# Redesigning a minibinder against a Bacillota DUF5082 domain-containing protein

Target, the DUF5082 domain-containing protein: MDSVSETVKTESIQSLQSTIRKMEKGLAQMAGKGTNTTLIEKRLRAVRAGLAVLESAWNQQAPPYGHEALAEARDVLRGMMPSIEKAYANSTAGSPQRTLLERRLTSLKLAIQELDDFLEGRCRAKVN

Starting binder: MSEEEKAKDEFFKTYKEVKKKFKGNKKKIKQADNALMNLYLVEDPDDPESIKKVEKKMKKLLK

Structure prediction before any mutation:
């Protein structure tokens, strides 16, 4: 039980870090092609915030983000889920892509849950 | 120029074409934006075959 939980934590952090790296690459390539980067910038901020709250929760630290930024991140990550869930449902059983998508969905769900917990409980006890 | 770069050039041409053709159509624009994000979050942006696959899905929006 504990080792499975620690394994999921490690895999989730690694998956979010990989997502950030891929989105940073995408941002640079979109900018280089003269493409509007507003969407990917918003999503990149959300994934970074999600990683930060997971690391904060699991390392007992406060995230370096304000309440408004965390609320936006939660909404953005929730908006990203349907497209990834559809891709997962359409992926071939046993394929490497399906494994990648499963890890990505798991990490994002954990980040969203922690954002929910933080916004609903921890932060509001110490306004001011 | 690498196969990856050539595929990306074609991909972004298609993306811009969809955005131009469907200016003001929120549903089609969101579909194109989601396809672009799927390249980086679902597929492999370093793989020319993945880039071409997502481009084909975007081209269906032009029909």
């Amino acid at each position: 039980m504990d080792s499975v939980s620690e394994t999921v934590k490690t895999e989730s952090i690694q998956s979010l870090q990989s997502t950030i790296r891929k989105m940073e690459k995408g941002l640079a390539q979109m900018a280089g092609k003269g493409t509007n980067t507003t969407l990917i910038e918003k999503r990149l901020r959300a994934v970074r915030a999600g990683l930060a709250v997971l690391e904060s929760a699991w390392n007992q630290q406060a995230p370096p983000y304000g309440h408004e930024a965390l609320a936006e991140a939660r909404d953005v990550l929730r908006g990203m889920m349907p497209s990834i869930e559809k891709a997962y449902a359409n992926s071939t059983a046993g394929s490497p892509q399906r494994t990648l998508l499963e890890r990505r969905l798991t990490s994002l769900k954990l980040a969203i849950q922690e954002l929910d917990d933080f916004l609903e409980g921890r932060c509001r006890a110490k306004v001011n | 120029m690498s196969e990856e770069e050539k595929a990306k050039d074609e991909f972004f041409k298609t993306y811009k074409e969809v955005k131009k053709k469907f200016k003001g159509n929120k549903k089609k624009i969101k579909q194109a934006d989601n396809a672009l994000m799927n390249l980086y979050l679902v597929e492999d942006p370093d793989d020319p075959e993945s880039i071409k696959k997502v481009e084909k899905k975007m081209k269906k929006l032009l029909k």

All structures and binding outcomes here are computed predictions, not measurements.

## K8Y/D33F/L41Q

Q: How does K8Y/D33F/L41Q compare with the starting binder, our first reference?

A: The modelled interface deteriorates sharply. In the reference, Lys8 hydrogen-bonds to target Gln29, while Asp33 and Leu41 rest against target Leu39 and Met23, respectively. The mutant cannot be placed reliably, and no single replacement can be blamed.

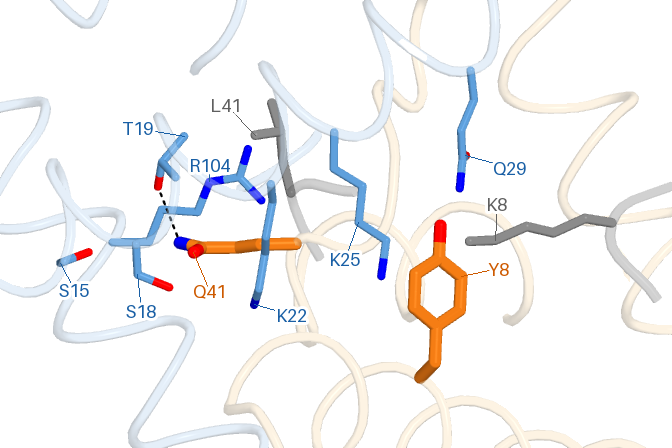
L41Q and K8Y near target Lys22, Gln29 and Arg104, with old side chains gray, new ones orange and target residues blue. Throughout, dashed lines are the polar contacts of just the one model drawn; some don't hold up in repeat predictions, and the text doesn't count them.

## Y15E/K16F/N34D

Q: What comes of Y15E/K16F/N34D?

A: The mutant is inferior by the score. Tyr15 normally leans on target Thr35, Lys16 hydrogen-bonds to the backbone of target Lys33, and Asn34 to target Arg43. Aspartate might suit that arginine, but the mutant's position is too uncertain to tell.

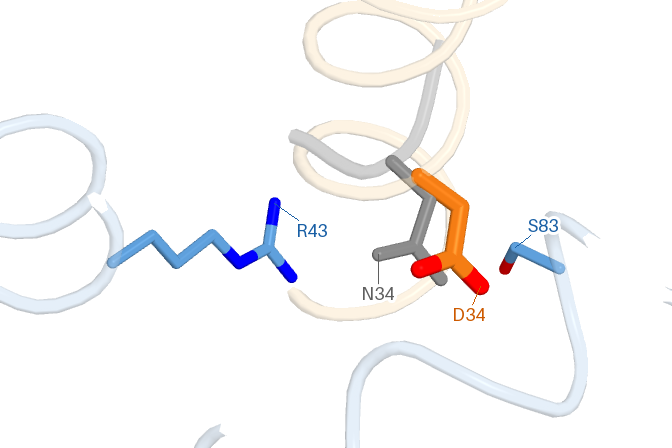
N34D with target Arg43 and Ser83.

## M37A

Q: What happens when M37A shortens a side chain in helix 2?

A: The modelled interface improves, making this the reference. Met37 lay against target Ile40 and Arg43; Ala37 touches target Leu39, which Asp33 leaves. Binder Asn38 gains a hydrogen bond to target Arg43, and Tyr40 now reaches target Met30 and Ile40. The small methyl group probably lets its neighbors settle closer.

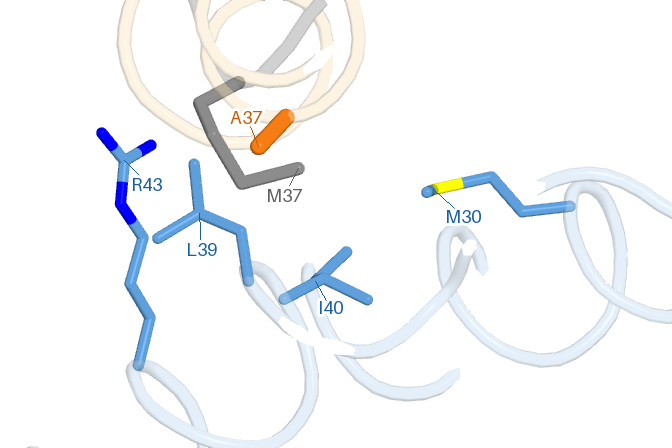
M37A among target Met30, Leu39, Ile40 and Arg43.

## V42Q

Q: How does V42Q, at the end of helix 2, fare?

A: It is far less likely to bind, by the model. Val42 nestles against target Ser83, Ile84 and Ala87, its backbone hydrogen-bonding to target Gln97. With glutamine, no dependable arrangement emerges, suggesting that this largely nonpolar patch prefers a compact hydrophobic group.

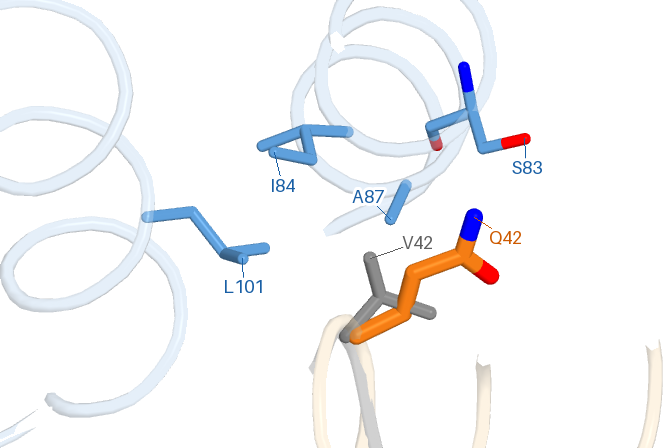
V42Q beside target Ser83, Ile84 and Ala87.

## L39W/Y40H/V42G

Q: What does L39W/Y40H/V42G do to helix 2?

A: The mutant is far inferior by the score, and its placement is uncertain. Leu39 only grazes target Lys22, but Tyr40 covers target Gly26, Met30 and Ile40 and hydrogen-bonds to target Gln29. A smaller ring there and no side chain at 42 plausibly remove important packing.

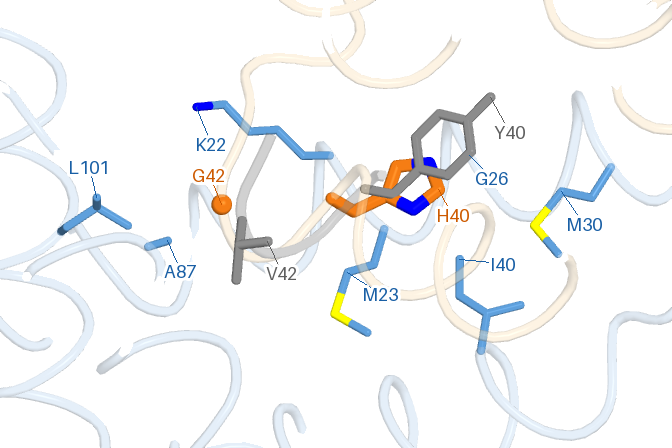
Y40H and V42G with target Gly26, Met30, Ile40 and Ala87.

## Y40F/V42F/P45S

Q: And Y40F/V42F/P45S?

A: The modelled interface deteriorates greatly, with no reliable docking. Phe40 lacks tyrosine's hydrogen-bonding hydroxyl, Phe42 may crowd valine's site, and Ser45 replaces a loop proline resting on target Lys22. Any of these could contribute.

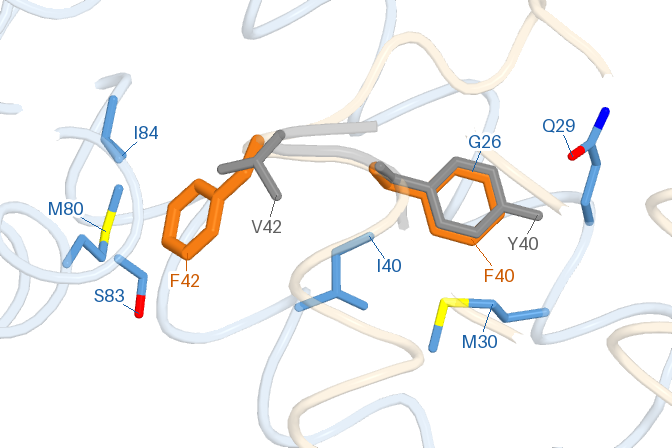
Y40F and V42F near target Gln29, Met30, Ser83 and Ile84.

## K19Q/N38T/L41W

Q: Where does K19Q/N38T/L41W leave the binder?

A: It is much less likely to bind, by the model, which finds no convincing complex. Lys19 merely brushes target Asn36. Asn38, however, hydrogen-bonds to target Arg43 and Ser83, and Leu41 fits among target Met23, Met80 and Ile84. Threonine may be too short, or tryptophan too bulky.

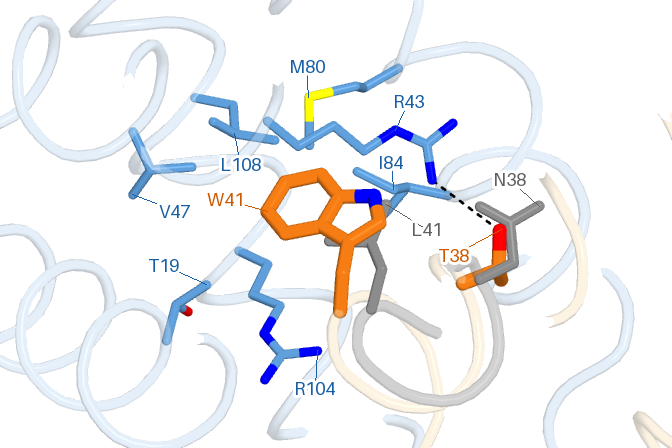
L41W and N38T with target Arg43, Met80, Ile84 and Arg104.

## K8Y/A37Y/V42M

Q: What follows from K8Y/A37Y/V42M?

A: The mutant is inferior by the score. Tyr37 adds contact with target Ile40 and Met42 with target Leu101, while Tyr8 lies against target Gln29 without lysine's hydrogen bond. Asn38 loses both its hydrogen bonds and Tyr40 loses its own. Extra packing, even with a new salt bridge from Glu4 to target Lys25, apparently cannot compensate.

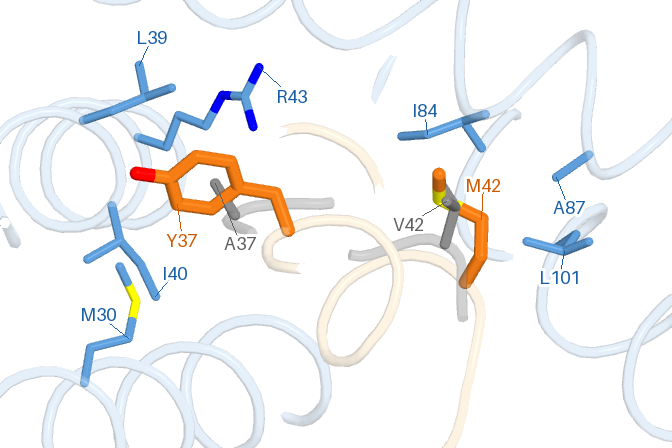
V42M and A37Y with target Leu39, Ile40, Ile84 and Leu101.

## I29S/N34E/K56R

Q: How does the model judge I29S/N34E/K56R?

A: The mutant is more likely to bind, by the model, and becomes the reference. Position 34 trades asparagine's hydrogen bond to target Arg43 for glutamate's packing against target Leu39. An acid near that arginine seems reasonable. Binder positions 29 and 56 make no lasting target contact, but the credit cannot be divided.

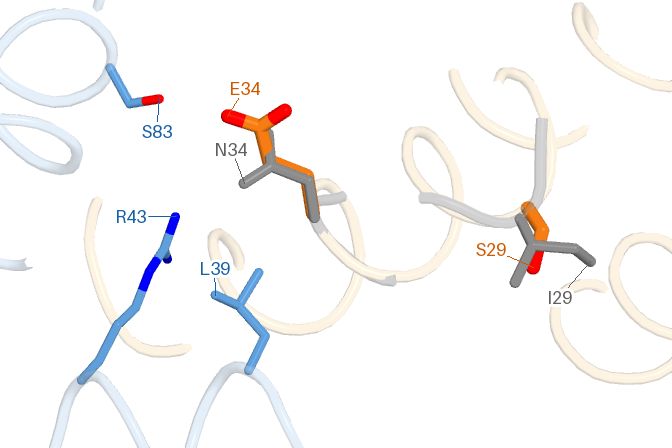
N34E and I29S, with target Leu39, Arg43 and Ser83.

## K8Y/L41Q/E43S

Q: What is the effect of K8Y/L41Q/E43S?

A: The modelled interface deteriorates markedly. Gln41 hydrogen-bonds to target Arg43 but gives up leucine's contacts with target Met23 and Ile84, probably a poor trade in a greasy site. Tyr8 hardly reaches target Gln29, and Ser43 loses the backbone hydrogen bond Glu43 made to target Lys22.

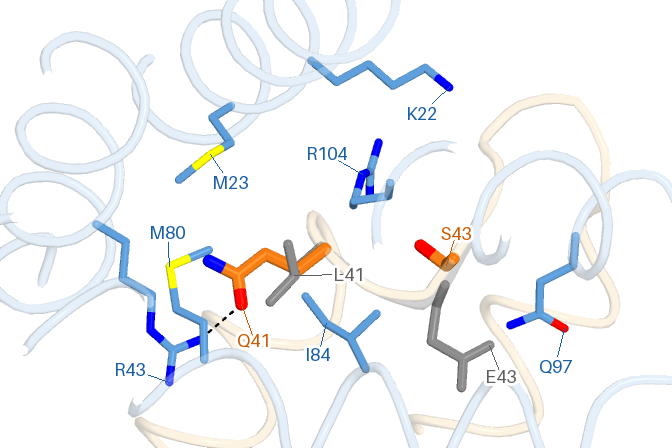
L41Q and E43S near target Lys22, Met23, Arg43 and Ile84.

## E10D

Q: What about E10D, in helix 1?

A: The mutant is about level by the score, so the reference stays. Neither acid makes sustained contact with the target, and the charge is conserved.

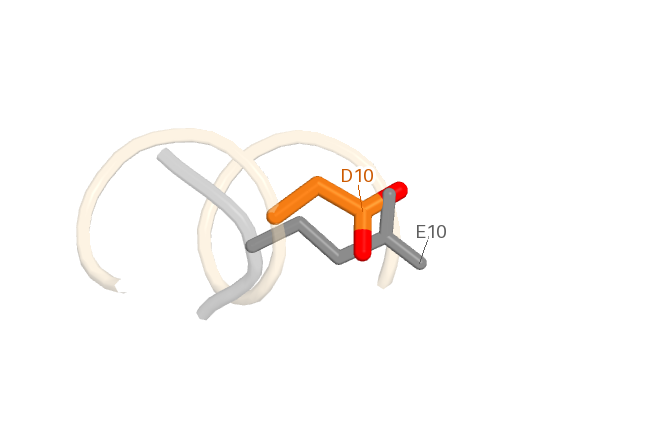
E10D, with no target residue near enough to draw.

## Y15A/Y40K/V42N

Q: How does Y15A/Y40K/V42N turn out?

A: It is far less likely to bind, by the model, and has no trustworthy placement. Gone are the rings lying on target Thr35 and Met30, along with the valine against target Ile84. Polar residues at 40 and 42 probably match those nonpolar surfaces poorly.

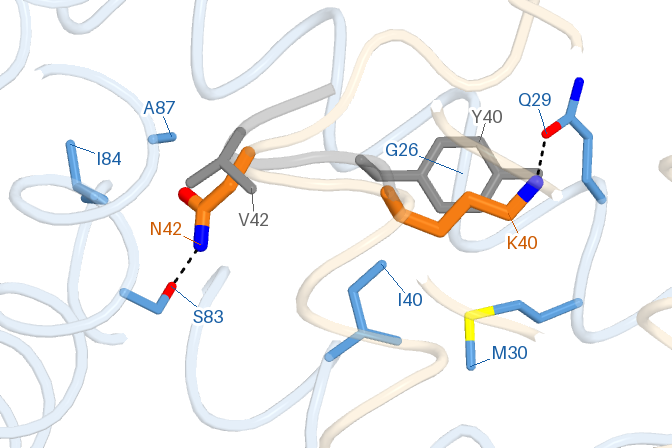
V42N and Y40K with target Gly26, Met30, Ile84 and Ala87.

## L36V/N38G/E43Y

Q: What results from L36V/N38G/E43Y?

A: The mutant is much inferior by the score. Val36 keeps leucine's contact with target Met30 and adds target Thr35; Tyr43 keeps the backbone bond to target Lys22 and packs against it. Gly38, though, loses asparagine's two hydrogen bonds and may loosen the helix. Lys16 and Asp33 also lose hydrogen bonds.

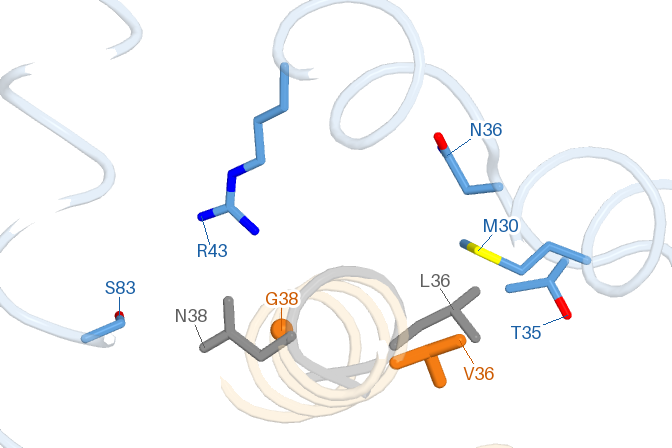
L36V and N38G with target Met30, Thr35, Arg43 and Ser83.

## F11L/K21R/F22K

Q: What does F11L/K21R/F22K, in helix 1, bring?

A: The modelled interface improves, and this mutant becomes the reference. None of these positions steadily touches the target, before or after. Elsewhere, Leu36 gains contact with target Thr35 and Asp33 loses its hydrogen bond to target Asn36. The contacts do not clearly explain the gain.

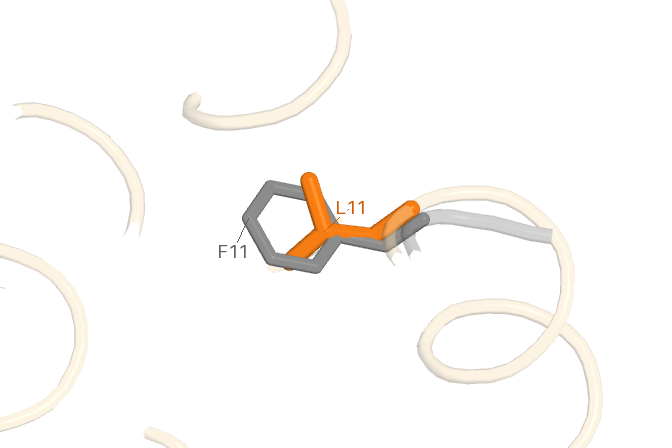
F11L, with no target residue close enough to show.

## K8L/F12Q/A37K

Q: How does K8L/F12Q/A37K compare?

A: The mutant is far inferior by the score and cannot be docked with confidence. Leu8 has no side-chain donor for target Gln29, and Gln12 removes a ring lying across target Met30, Lys33 and Thr35. Lys37 would also bring bulk and positive charge near target Arg43.

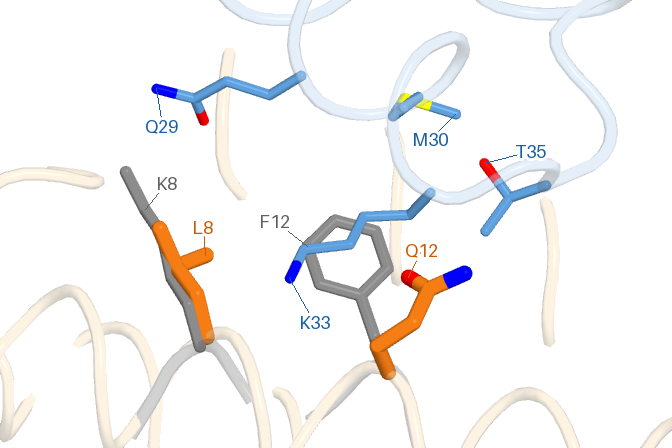
F12Q and K8L, laid onto the earlier design's pose, with target Gln29, Met30, Lys33 and Thr35.

## E10D/N25D/A37E

Q: What happens with E10D/N25D/A37E?

A: The modelled interface deteriorates steeply. Positions 10 and 25 stay clear of the target. Glu37 leaves target Leu39 for target Ile40 and Arg43, forming a salt bridge with the arginine. Meanwhile Asn38 loses its bond to that arginine, and Glu34 and Leu36 lose packing. The salt bridge seems to come at its neighbors' expense.

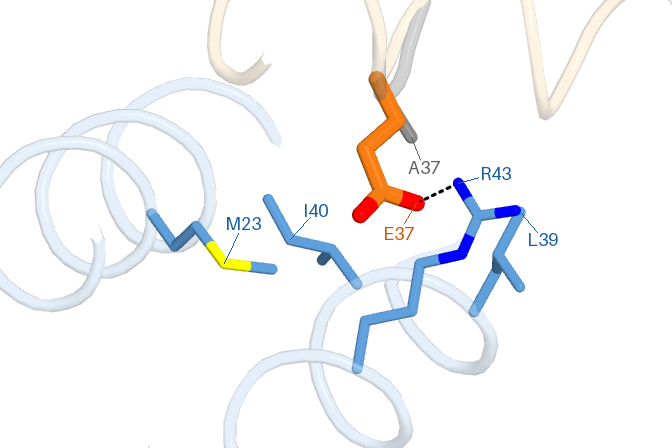
A37E among target Leu39, Ile40 and Arg43.

## N25D

Q: And N25D alone?

A: The modelled interface is essentially unchanged, and the reference stands. This loop position has no regular target partner. Since E10D alone was also neutral, A37E is the likely cause of the previous loss.

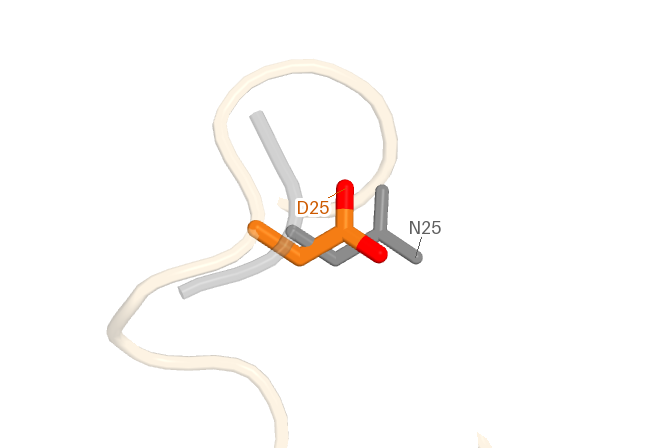
N25D, with no target residue in drawing range.

## S2T/K52R/M58I

Q: What does S2T/K52R/M58I do?

A: The mutant is about as likely to bind, by the model, and is not kept. These conservative replacements, at the N-terminus and in helix 3, make no persistent target contacts.

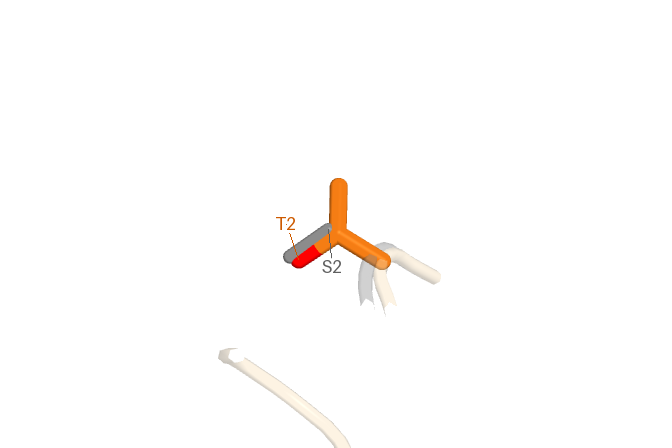
S2T, with no target residue nearby to draw.

## Q31K

Q: How does Q31K, in helix 2, fare?

A: It is roughly equal by the score, leaving the reference in place. Neither glutamine nor lysine engages the target consistently, so the added charge seems to matter little.

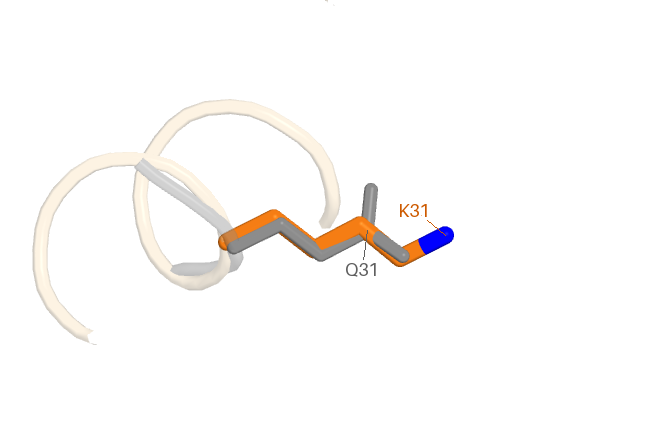
Q31K, with no target residue close enough to appear.

## What this target wants from a binder

The best design carries M37A, I29S/N34E/K56R and F11L/K21R/F22K, and is far superior to the start by the score.

Final binder: MSEEEKAKDELFKTYKEVKKRKKGNKKKSKQADEALANLYLVEDPDDPESIKKVERKMKKLLK

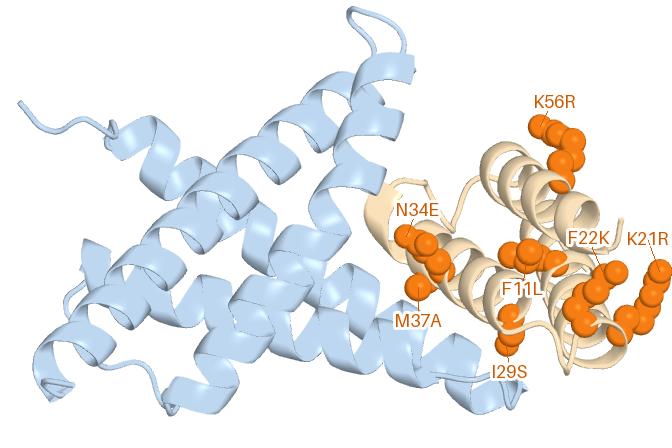
The final complex, with the target pale blue, the binder pale orange and side chains that differ from the start as orange spheres.

The predictions favor nonpolar packing at the end of binder helix 2: Tyr40 over target Gly26, Met30 and Ile40, with a hydrogen bond to target Gln29; Leu41 among target Met23, Met80 and Ile84; and compact Val42 against target Ile84 and Ala87. Backbone hydrogen bonds from binder positions 41, 42 and 43 reach target Arg104, Gln97 and Lys22, respectively.

They also favor a small residue at 37, flanked by polar partners for target Arg43 and Ser83. In the final model, Asn38 hydrogen-bonds to both, while Glu34 forms a salt bridge with the arginine and a hydrogen bond to the serine.

In helix 1, the favored designs keep aromatic Phe12 and Tyr15 around target Thr35, joined by Leu36 from helix 2. Lys8 bonds to target Gln29, and Asp9 and Lys16 to target Lys33.

The predictions argue against large side chains at 37, polar or oversized ones at 41 and 42, and giving up Asn38 or Tyr40, even when new contacts appear in exchange. Only M37A and V42Q test interface positions singly, so the other preferences are inferred from combined replacements.